# Side-chain replacements in a minibinder against a bacterial Fido domain

The target is a bacterial Fido domain-containing protein, and the sequence here may represent just one of its domains. The site is built from helices and their adjoining loops, with hydrophobic side chains lying among arginines and other polar groups.

Target sequence: MWKWAGEYRTTERNIGVAPYQIPVKLKTLFDDVKFWMENHTFPNLEIAVRLHHRLVLIHPFPNGNGRISRLMADLLMQQLGEPRLYWGDASLNDITDLRKKYIDALHPADSGDYTELIKFVTT

Starting minibinder, 86 residues: QPPSESFKRALLALLLPGDDDDEDAAGTEEEQRLAFNPNVNVKEMSVAEQEMVIEKLKEKMSPEVREIMSGMLEILESMLAAKKAQ

Predicted complex (target, then binder):
Amino acid sequence: MWKWAGEYRTTERNIGVAPYQIPVKLKTLFDDVKFWMENHTFPNLEIAVRLHHRLVLIHPFPNGNGRISRLMADLLMQQLGEPRLYWGDASLNDITDLRKKYIDALHPADSGDYTELIKFVTT
Amino acid sequence: QPPSESFKRALLALLLPGDDDDEDAAGTEEEQRLAFNPNVNVKEMSVAEQEMVIEKLKEKMSPEVREIMSGMLEILESMLAAKKAQ
């Protein structure tokens, strides 16, 4: 089964680069993260949010790309000494509603607007 | 000793099959919720738990991906080295 057929096809995101592009896209991403940290290009929160979003877009793992990308952003924030991110309030929402809110927050980031995603992880 | 909540959530994020947007997502509904919002606090995890999370993350990667991700893995391992020094 095409893994996008369920949720993303009905809510519509294109994610995942061609497999031959994964190595160069990942290297570029980690070079960018190092540059952003060294030069204070963005606040640390935004760096972590961008790391997460770019990993989701690259889709480098056989599965768990969303979960692993969120985990890596959480670990980066803690390495940087920042407050933890919140990926919605799972105790108050069913998982279907939570995924919908998350995907809706991701959409603007695909065109470079991280405002909604940053609001999502801080509220 | 019981594992920390942060360790359990980190492992769920790493070990559950499927992406969180697959229609055939694995695990119980509660496991899926915990994996979705890992809310990990590294300070809650013991050194052994942190070592296990890093090991499981490496196991998730093919050797090619692991080499490419080495910079991020180095960042995570440096957190562990700092905690051991305490």

All structures are computed, so every effect on binding is a prediction rather than a measurement. Each candidate is made from the running best and compared with it. Replacements always refer to the binder, and target residues are labelled as such.

## 1. I68G

I68G gives a large predicted gain. The isoleucine, in binder helix 4, rests against target P23 and L26, whereas glycine only grazes target Y8, L26 and F30. The binder shifts, bringing its Q50 into a hydrogen bond with target Q79. Removing the branched side chain may let the helix settle better, although the local contacts alone do not explain the gain. This candidate becomes the running best.

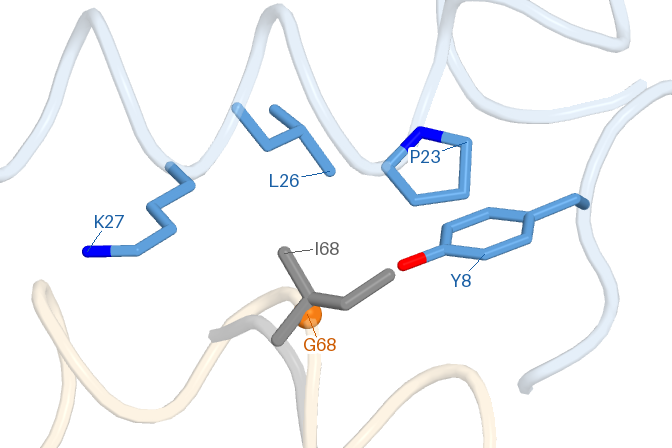
I68G, with the old side chain in gray, the new residue in orange and target Y8, P23, L26 and K27 in blue. The close-ups each come from a single predicted structure, whose polar contacts are dashed; the text goes by what most predictions agree on, which may be fewer bonds.

## 2. Q50F+A82R

Predicted affinity rises sharply with Q50F+A82R. In helix 3, position 50 gives up its hydrogen bond to target Q79 for a light touch on target L75. In helix 4, arginine takes over the bond to target Q79, where alanine has no steady contact. The binder moves again, and its L14 and F36 gain contact with target I68 and W87, respectively. Neither replacement can be credited alone, and both join I68G in the running best.

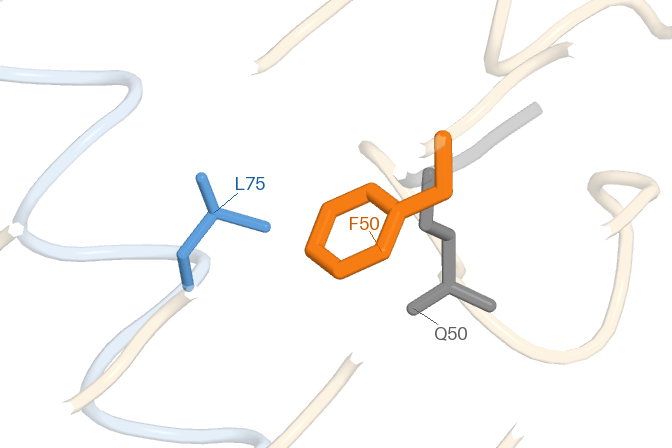
Q50F beside target L75, with the old binder laid onto the new pose.

## 3. M79Y

M79Y is expected to reduce affinity greatly. The helix 4 methionine lies across target L75, Q78 and Q79, and tyrosine loses the last of these. The binder is displaced, and its L14 leaves target L71. A rigid aromatic ring probably fits poorly where a flexible chain can follow the target helix.

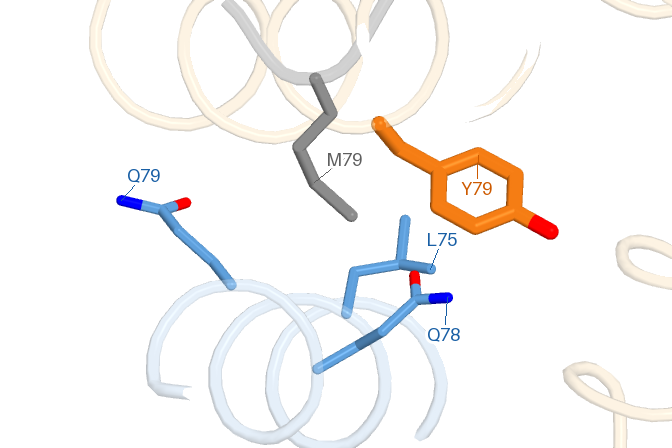
M79Y against target L75, Q78 and Q79.

## 4. E23D+E29A

Computed binding is essentially unchanged by E23D+E29A. Either acid at loop position 23 only brushes target R99. Alanine at 29, in helix 2, removes a negative charge close to target D94 and makes no steady contact. Relieving that apparent repulsion brings no net benefit in this pair, so the running best stands.

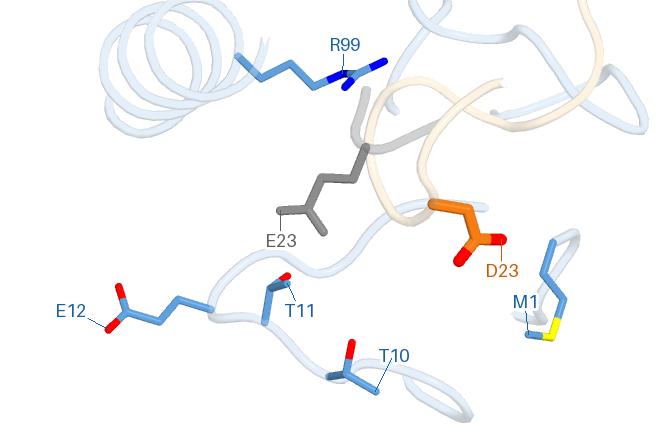
E23D near target T10, T11, E12 and R99.

## 5. M79L

With M79L, predicted affinity holds level. Leucine keeps methionine's contacts with target L75 and Q79 but not Q78, while binder S78 gains a hydrogen bond to target Q79. An aliphatic side chain of similar size seems an adequate substitute, though it is not carried forward.

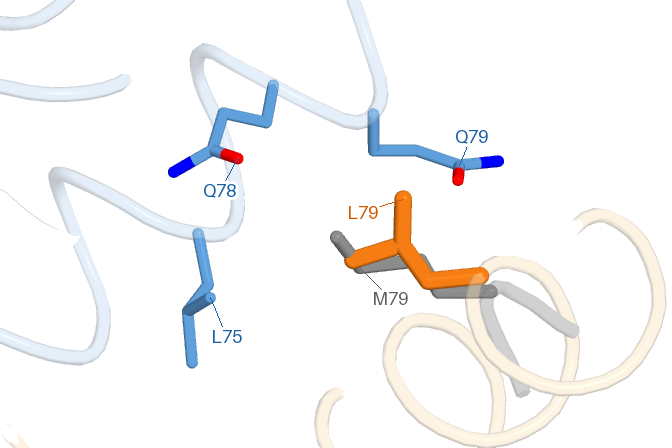
M79L alongside target L75, Q78 and Q79.

## 6. V40N

V40N brings a large predicted loss. This loop valine sits against target L71 while its backbone hydrogen-bonds to target Q78. Asparagine keeps the backbone bond but trades the leucine contact for a hydrogen bond to target D74. The binder shifts, and its A13 and L16 lose their backbone bonds to target R67. The new polar contact apparently cannot repay that disruption.

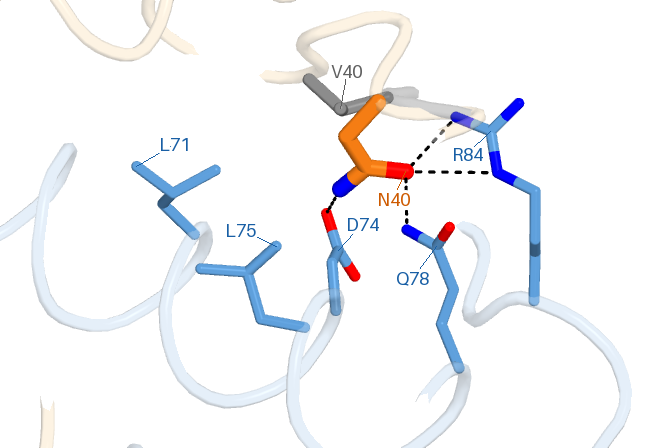
V40N among target L71, D74, L75, Q78 and R84.

## 7. D21H

D21H makes no appreciable difference to computed binding. The loop aspartate hydrogen-bonds to the backbone of target G66, whereas histidine only skims target I15 and I103. That bond appears dispensable, perhaps because water can satisfy the same groups. The running best keeps D21.

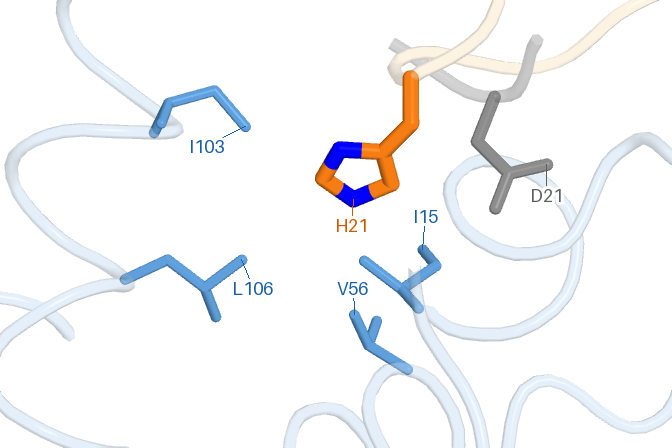
D21H near target I15, V56, I103 and L106, with the old binder laid onto the new pose.

## 8. N37T+N41T

Predicted affinity stays about the same for N37T+N41T. At loop position 37, asparagine's contact with target W87 gives way to a glancing approach to target W87 and L98. Position 41 remains at the fringe of target Q78. Neither asparagine seems essential, and neither threonine is adopted.

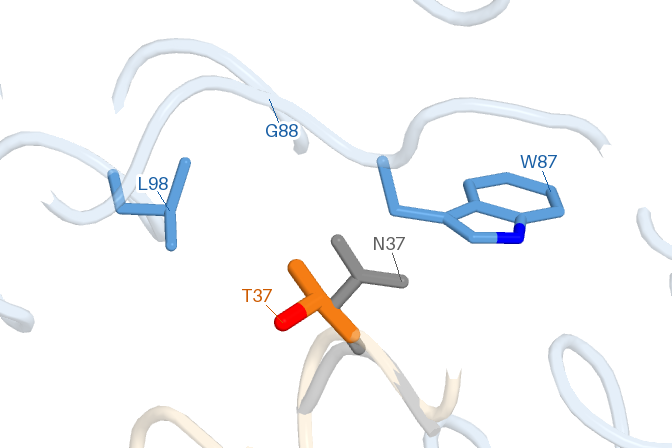
N37T beside target W87, G88 and L98.

## 9. L14K

Computed binding goes down steeply with L14K. From helix 1, leucine nestles against target I68 and L71; lysine leaves both and scarcely reaches target R67. The likely cost is lost hydrophobic packing, since a charged amine is expensive to bury there and the nearby arginine offers it no complementary charge.

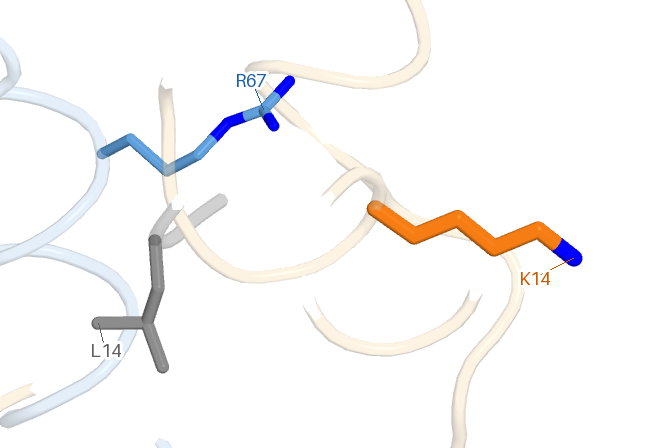
L14K near target R67, with the old binder laid onto the new pose.

## 10. R33I+M79S

R33I+M79S is expected to reduce affinity. In helix 2, isoleucine preserves arginine's contacts with target N93 and I95 but loses its hydrogen bond to the backbone of target L92. Serine at 79 hydrogen-bonds to target Q79 and gives up methionine's packing along that helix. Either loss could matter, and the pair does not separate them.

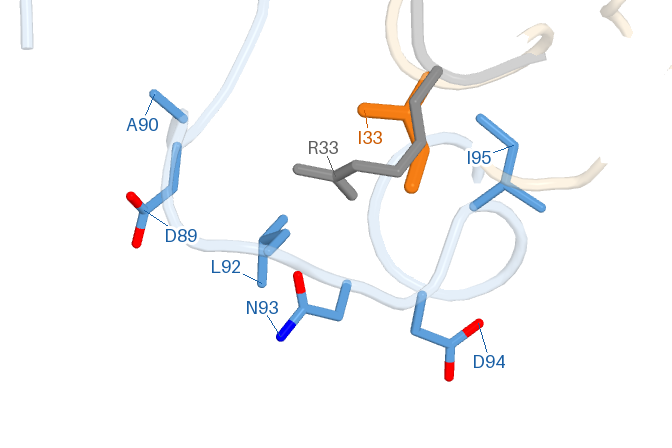
R33I near target L92, N93, D94 and I95.

## 11. E23Q+N37L

E23Q+N37L produces neither a predicted gain nor a loss. Glutamine at 23 stays peripheral, close to target R13 and R99. Leucine at 37 retains the contact with target W87 and adds target L98. The extra hydrophobic contact looks chemically suitable, but the pair does not displace the running best.

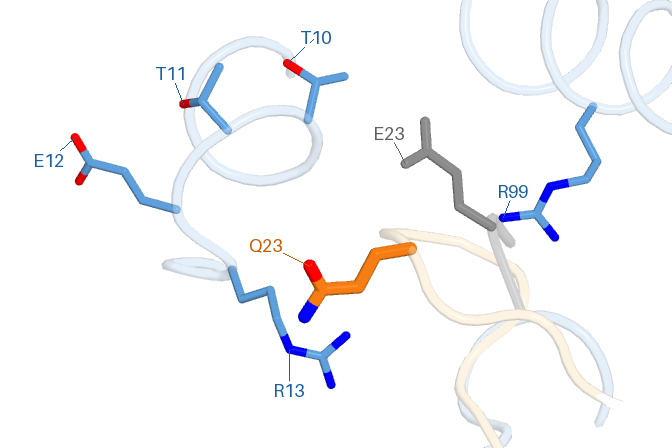
E23Q near target T11, E12, R13 and R99.

## 12. D19Y+P38M

Computed binding remains comparable with D19Y+P38M. Loop position 19 goes from brushing target P62 and N63 to making a backbone hydrogen bond with target R67. Methionine at 38 extends proline's contact with target L71 to target R67 and R70. Meanwhile binder F36 loses its backbone bond to target R70, and binder M79 leaves target L75. These changes may offset one another, and the pair is not kept.

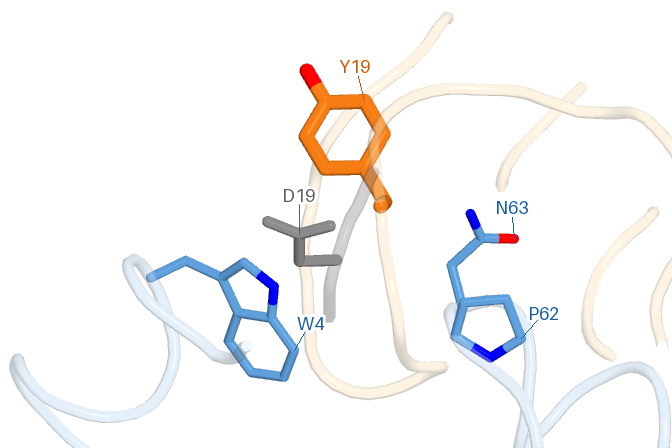
D19Y with target W4, P62 and N63.

## 13. D22K+V40N

Predicted affinity falls a long way with D22K+V40N. Lysine at loop position 22 loses aspartate's contact with target T11. Asparagine at 40 again bonds to target D74 in a shifted pose, but this time it still touches target L71. V40N alone is enough for a large predicted loss, so D22K need not be responsible. The shared problem may be a polar side chain reseating the loop, rather than simply a missing leucine contact.

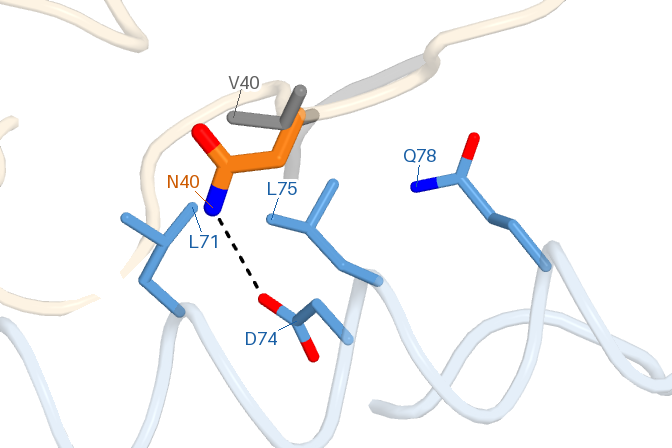
V40N beside target L71, D74, L75 and Q78.

## 14. M79G

A large predicted loss follows M79G. Methionine's packing on target L75, Q78 and Q79 dwindles to a faint touch on the last, and as the binder moves its L14 leaves target I68. Position 79 appears to need a side chain to fill the space, and glycine may also loosen helix 4.

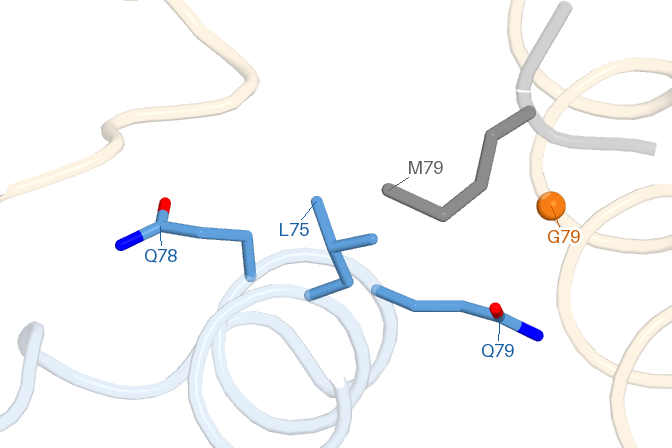
M79G facing target L75, Q78 and Q79.

## 15. D21N

D21N leaves predicted affinity about where it is. The bond to the backbone of target G66 disappears, and asparagine rests against target W4 instead. As with histidine, this suggests that neither the charge nor that bond is required. The running best is unchanged.

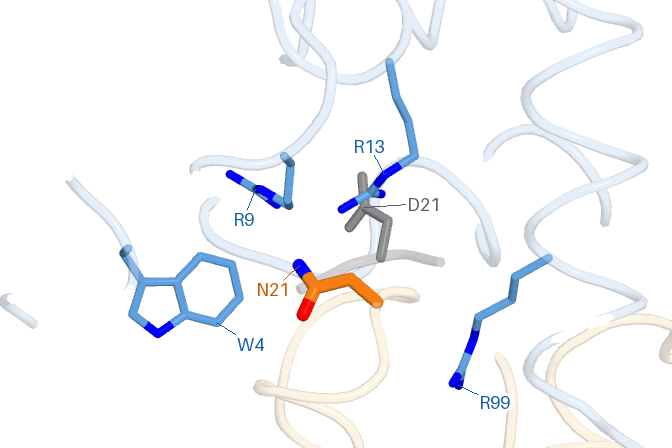
D21N near target W4, R9, R13 and R99, with the old binder laid onto the new pose.

## 16. G18L

G18L is neutral for computed binding and is not retained. The loop glycine lies loosely by target N63 and G64, while leucine makes a backbone hydrogen bond to target R67. Binder P38 also loses target L71. The new bond uses the main chain, so the added hydrophobic bulk seems to find little to do.

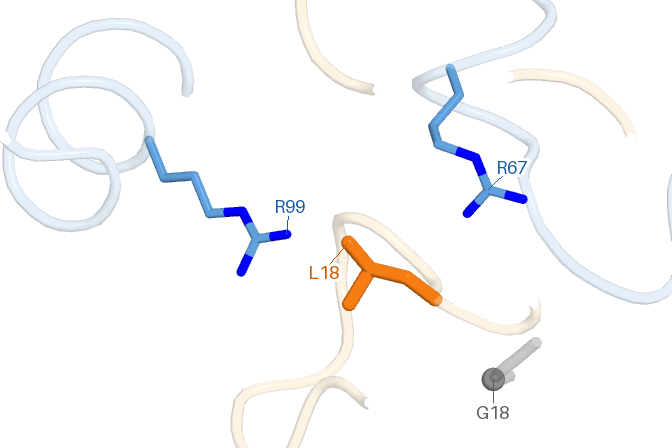
G18L with target R67 and R99.

## 17. E23D

On its own, E23D has no clear effect on predicted affinity. Shortening the acid removes a marginal approach to target R99 and leaves no steady contact. This fits the other replacements at 23, which suggest a position that contributes little. E23 stays.

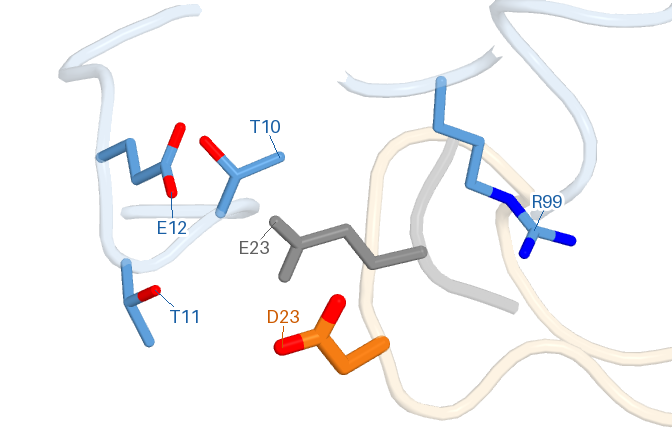
E23D in the vicinity of target T10, T11, E12 and R99.

## 18. L14R+F36H

Computed binding goes down heavily for L14R+F36H. Arginine at 14 keeps target L71 and forms a salt bridge with target D74, but loses target I68. In helix 2, phenylalanine at 36 is surrounded by target R70, W87, I95, L98, R99 and Y102. The smaller, more polar histidine loses target I95 and R99 and the backbone bond to target R70, while bonding to the backbone of target W87.

The binder also shifts, pulling its P38 and V40 off target L71. Polar bonds seem a poor exchange for this packing. L14K suggests that a charge at 14 could suffice for the loss, so the share due to F36H is unknown.

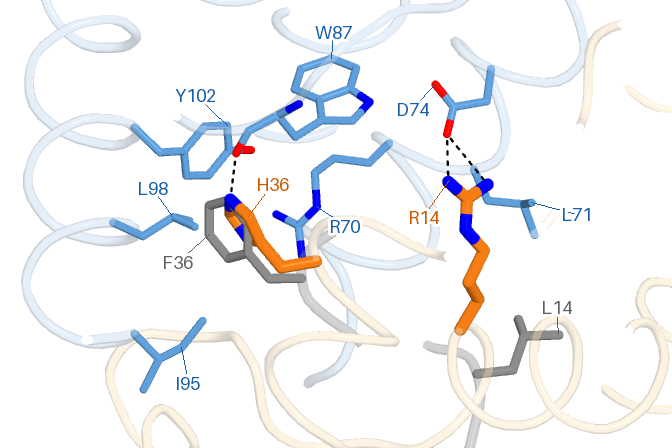
L14R+F36H among target R70, L71, D74, W87, I95, L98 and Y102.

## 19. L12A

Predicted affinity is much the same with L12A. Leucine and alanine at this helix 1 position both make only slight contact with target R67. Unlike binder L14, this leucine appears to lie outside the packed interface. The replacement is not carried forward.

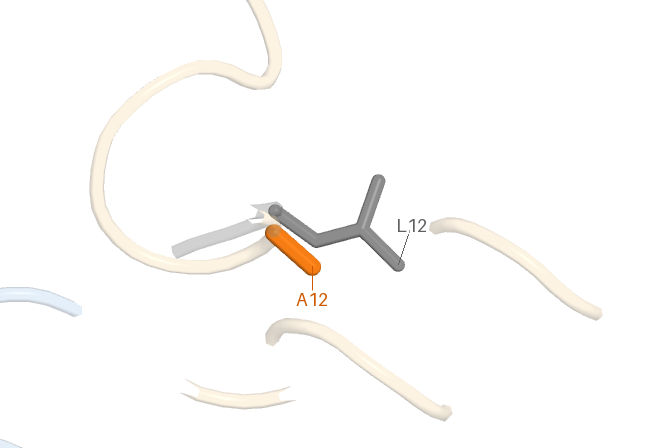
L12A, with no target residue close enough to be drawn.

## The overall best design

The best design is candidate 2, which carries Q50F+I68G+A82R. It shows a large predicted gain over the start, and its interface is modelled with confidence.

Final sequence: QPPSESFKRALLALLLPGDDDDEDAAGTEEEQRLAFNPNVNVKEMSVAEFEMVIEKLKEKMSPEVREGMSGMLEILESMLARKKAQ

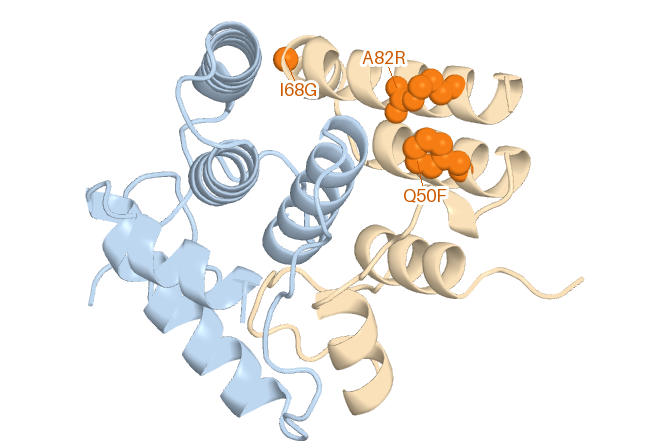
The final complex, with the target in pale blue, the binder in pale orange and the replacements Q50F+I68G+A82R as orange spheres.

## What this target wants from a binder

The predictions favor nonpolar side chains along the target helix that bears I68, L71 and L75. On the binder, that means leucine at 14, valine at 40 and a medium-sized chain, methionine or leucine, at 79. Phenylalanine at 36 fills the pocket around target W87, L98 and Y102 and is worth keeping, although no single replacement tests it. Binder L57, M61, V65, M69 and M72 cover the patch around target L26, F30, F61 and M72, and backbone hydrogen bonds engage target R67, R70 and Q78; the case for these rests on the modelled structure.

The predictions also favor glycine over isoleucine at binder position 68, and F50 together with R82, whose side chain bonds to target Q79. Binder positions 12, 18, 19, 21, 23, 29, 37, 38 and 41 tolerate the replacements tried, some only tested in pairs, without a predicted gain.

What they disfavor in the binder is a positive charge at 14, asparagine at 40, and either tyrosine or glycine at 79. Across these candidates, a new hydrogen bond or salt bridge is not predicted to compensate for disturbing those hydrophobic positions.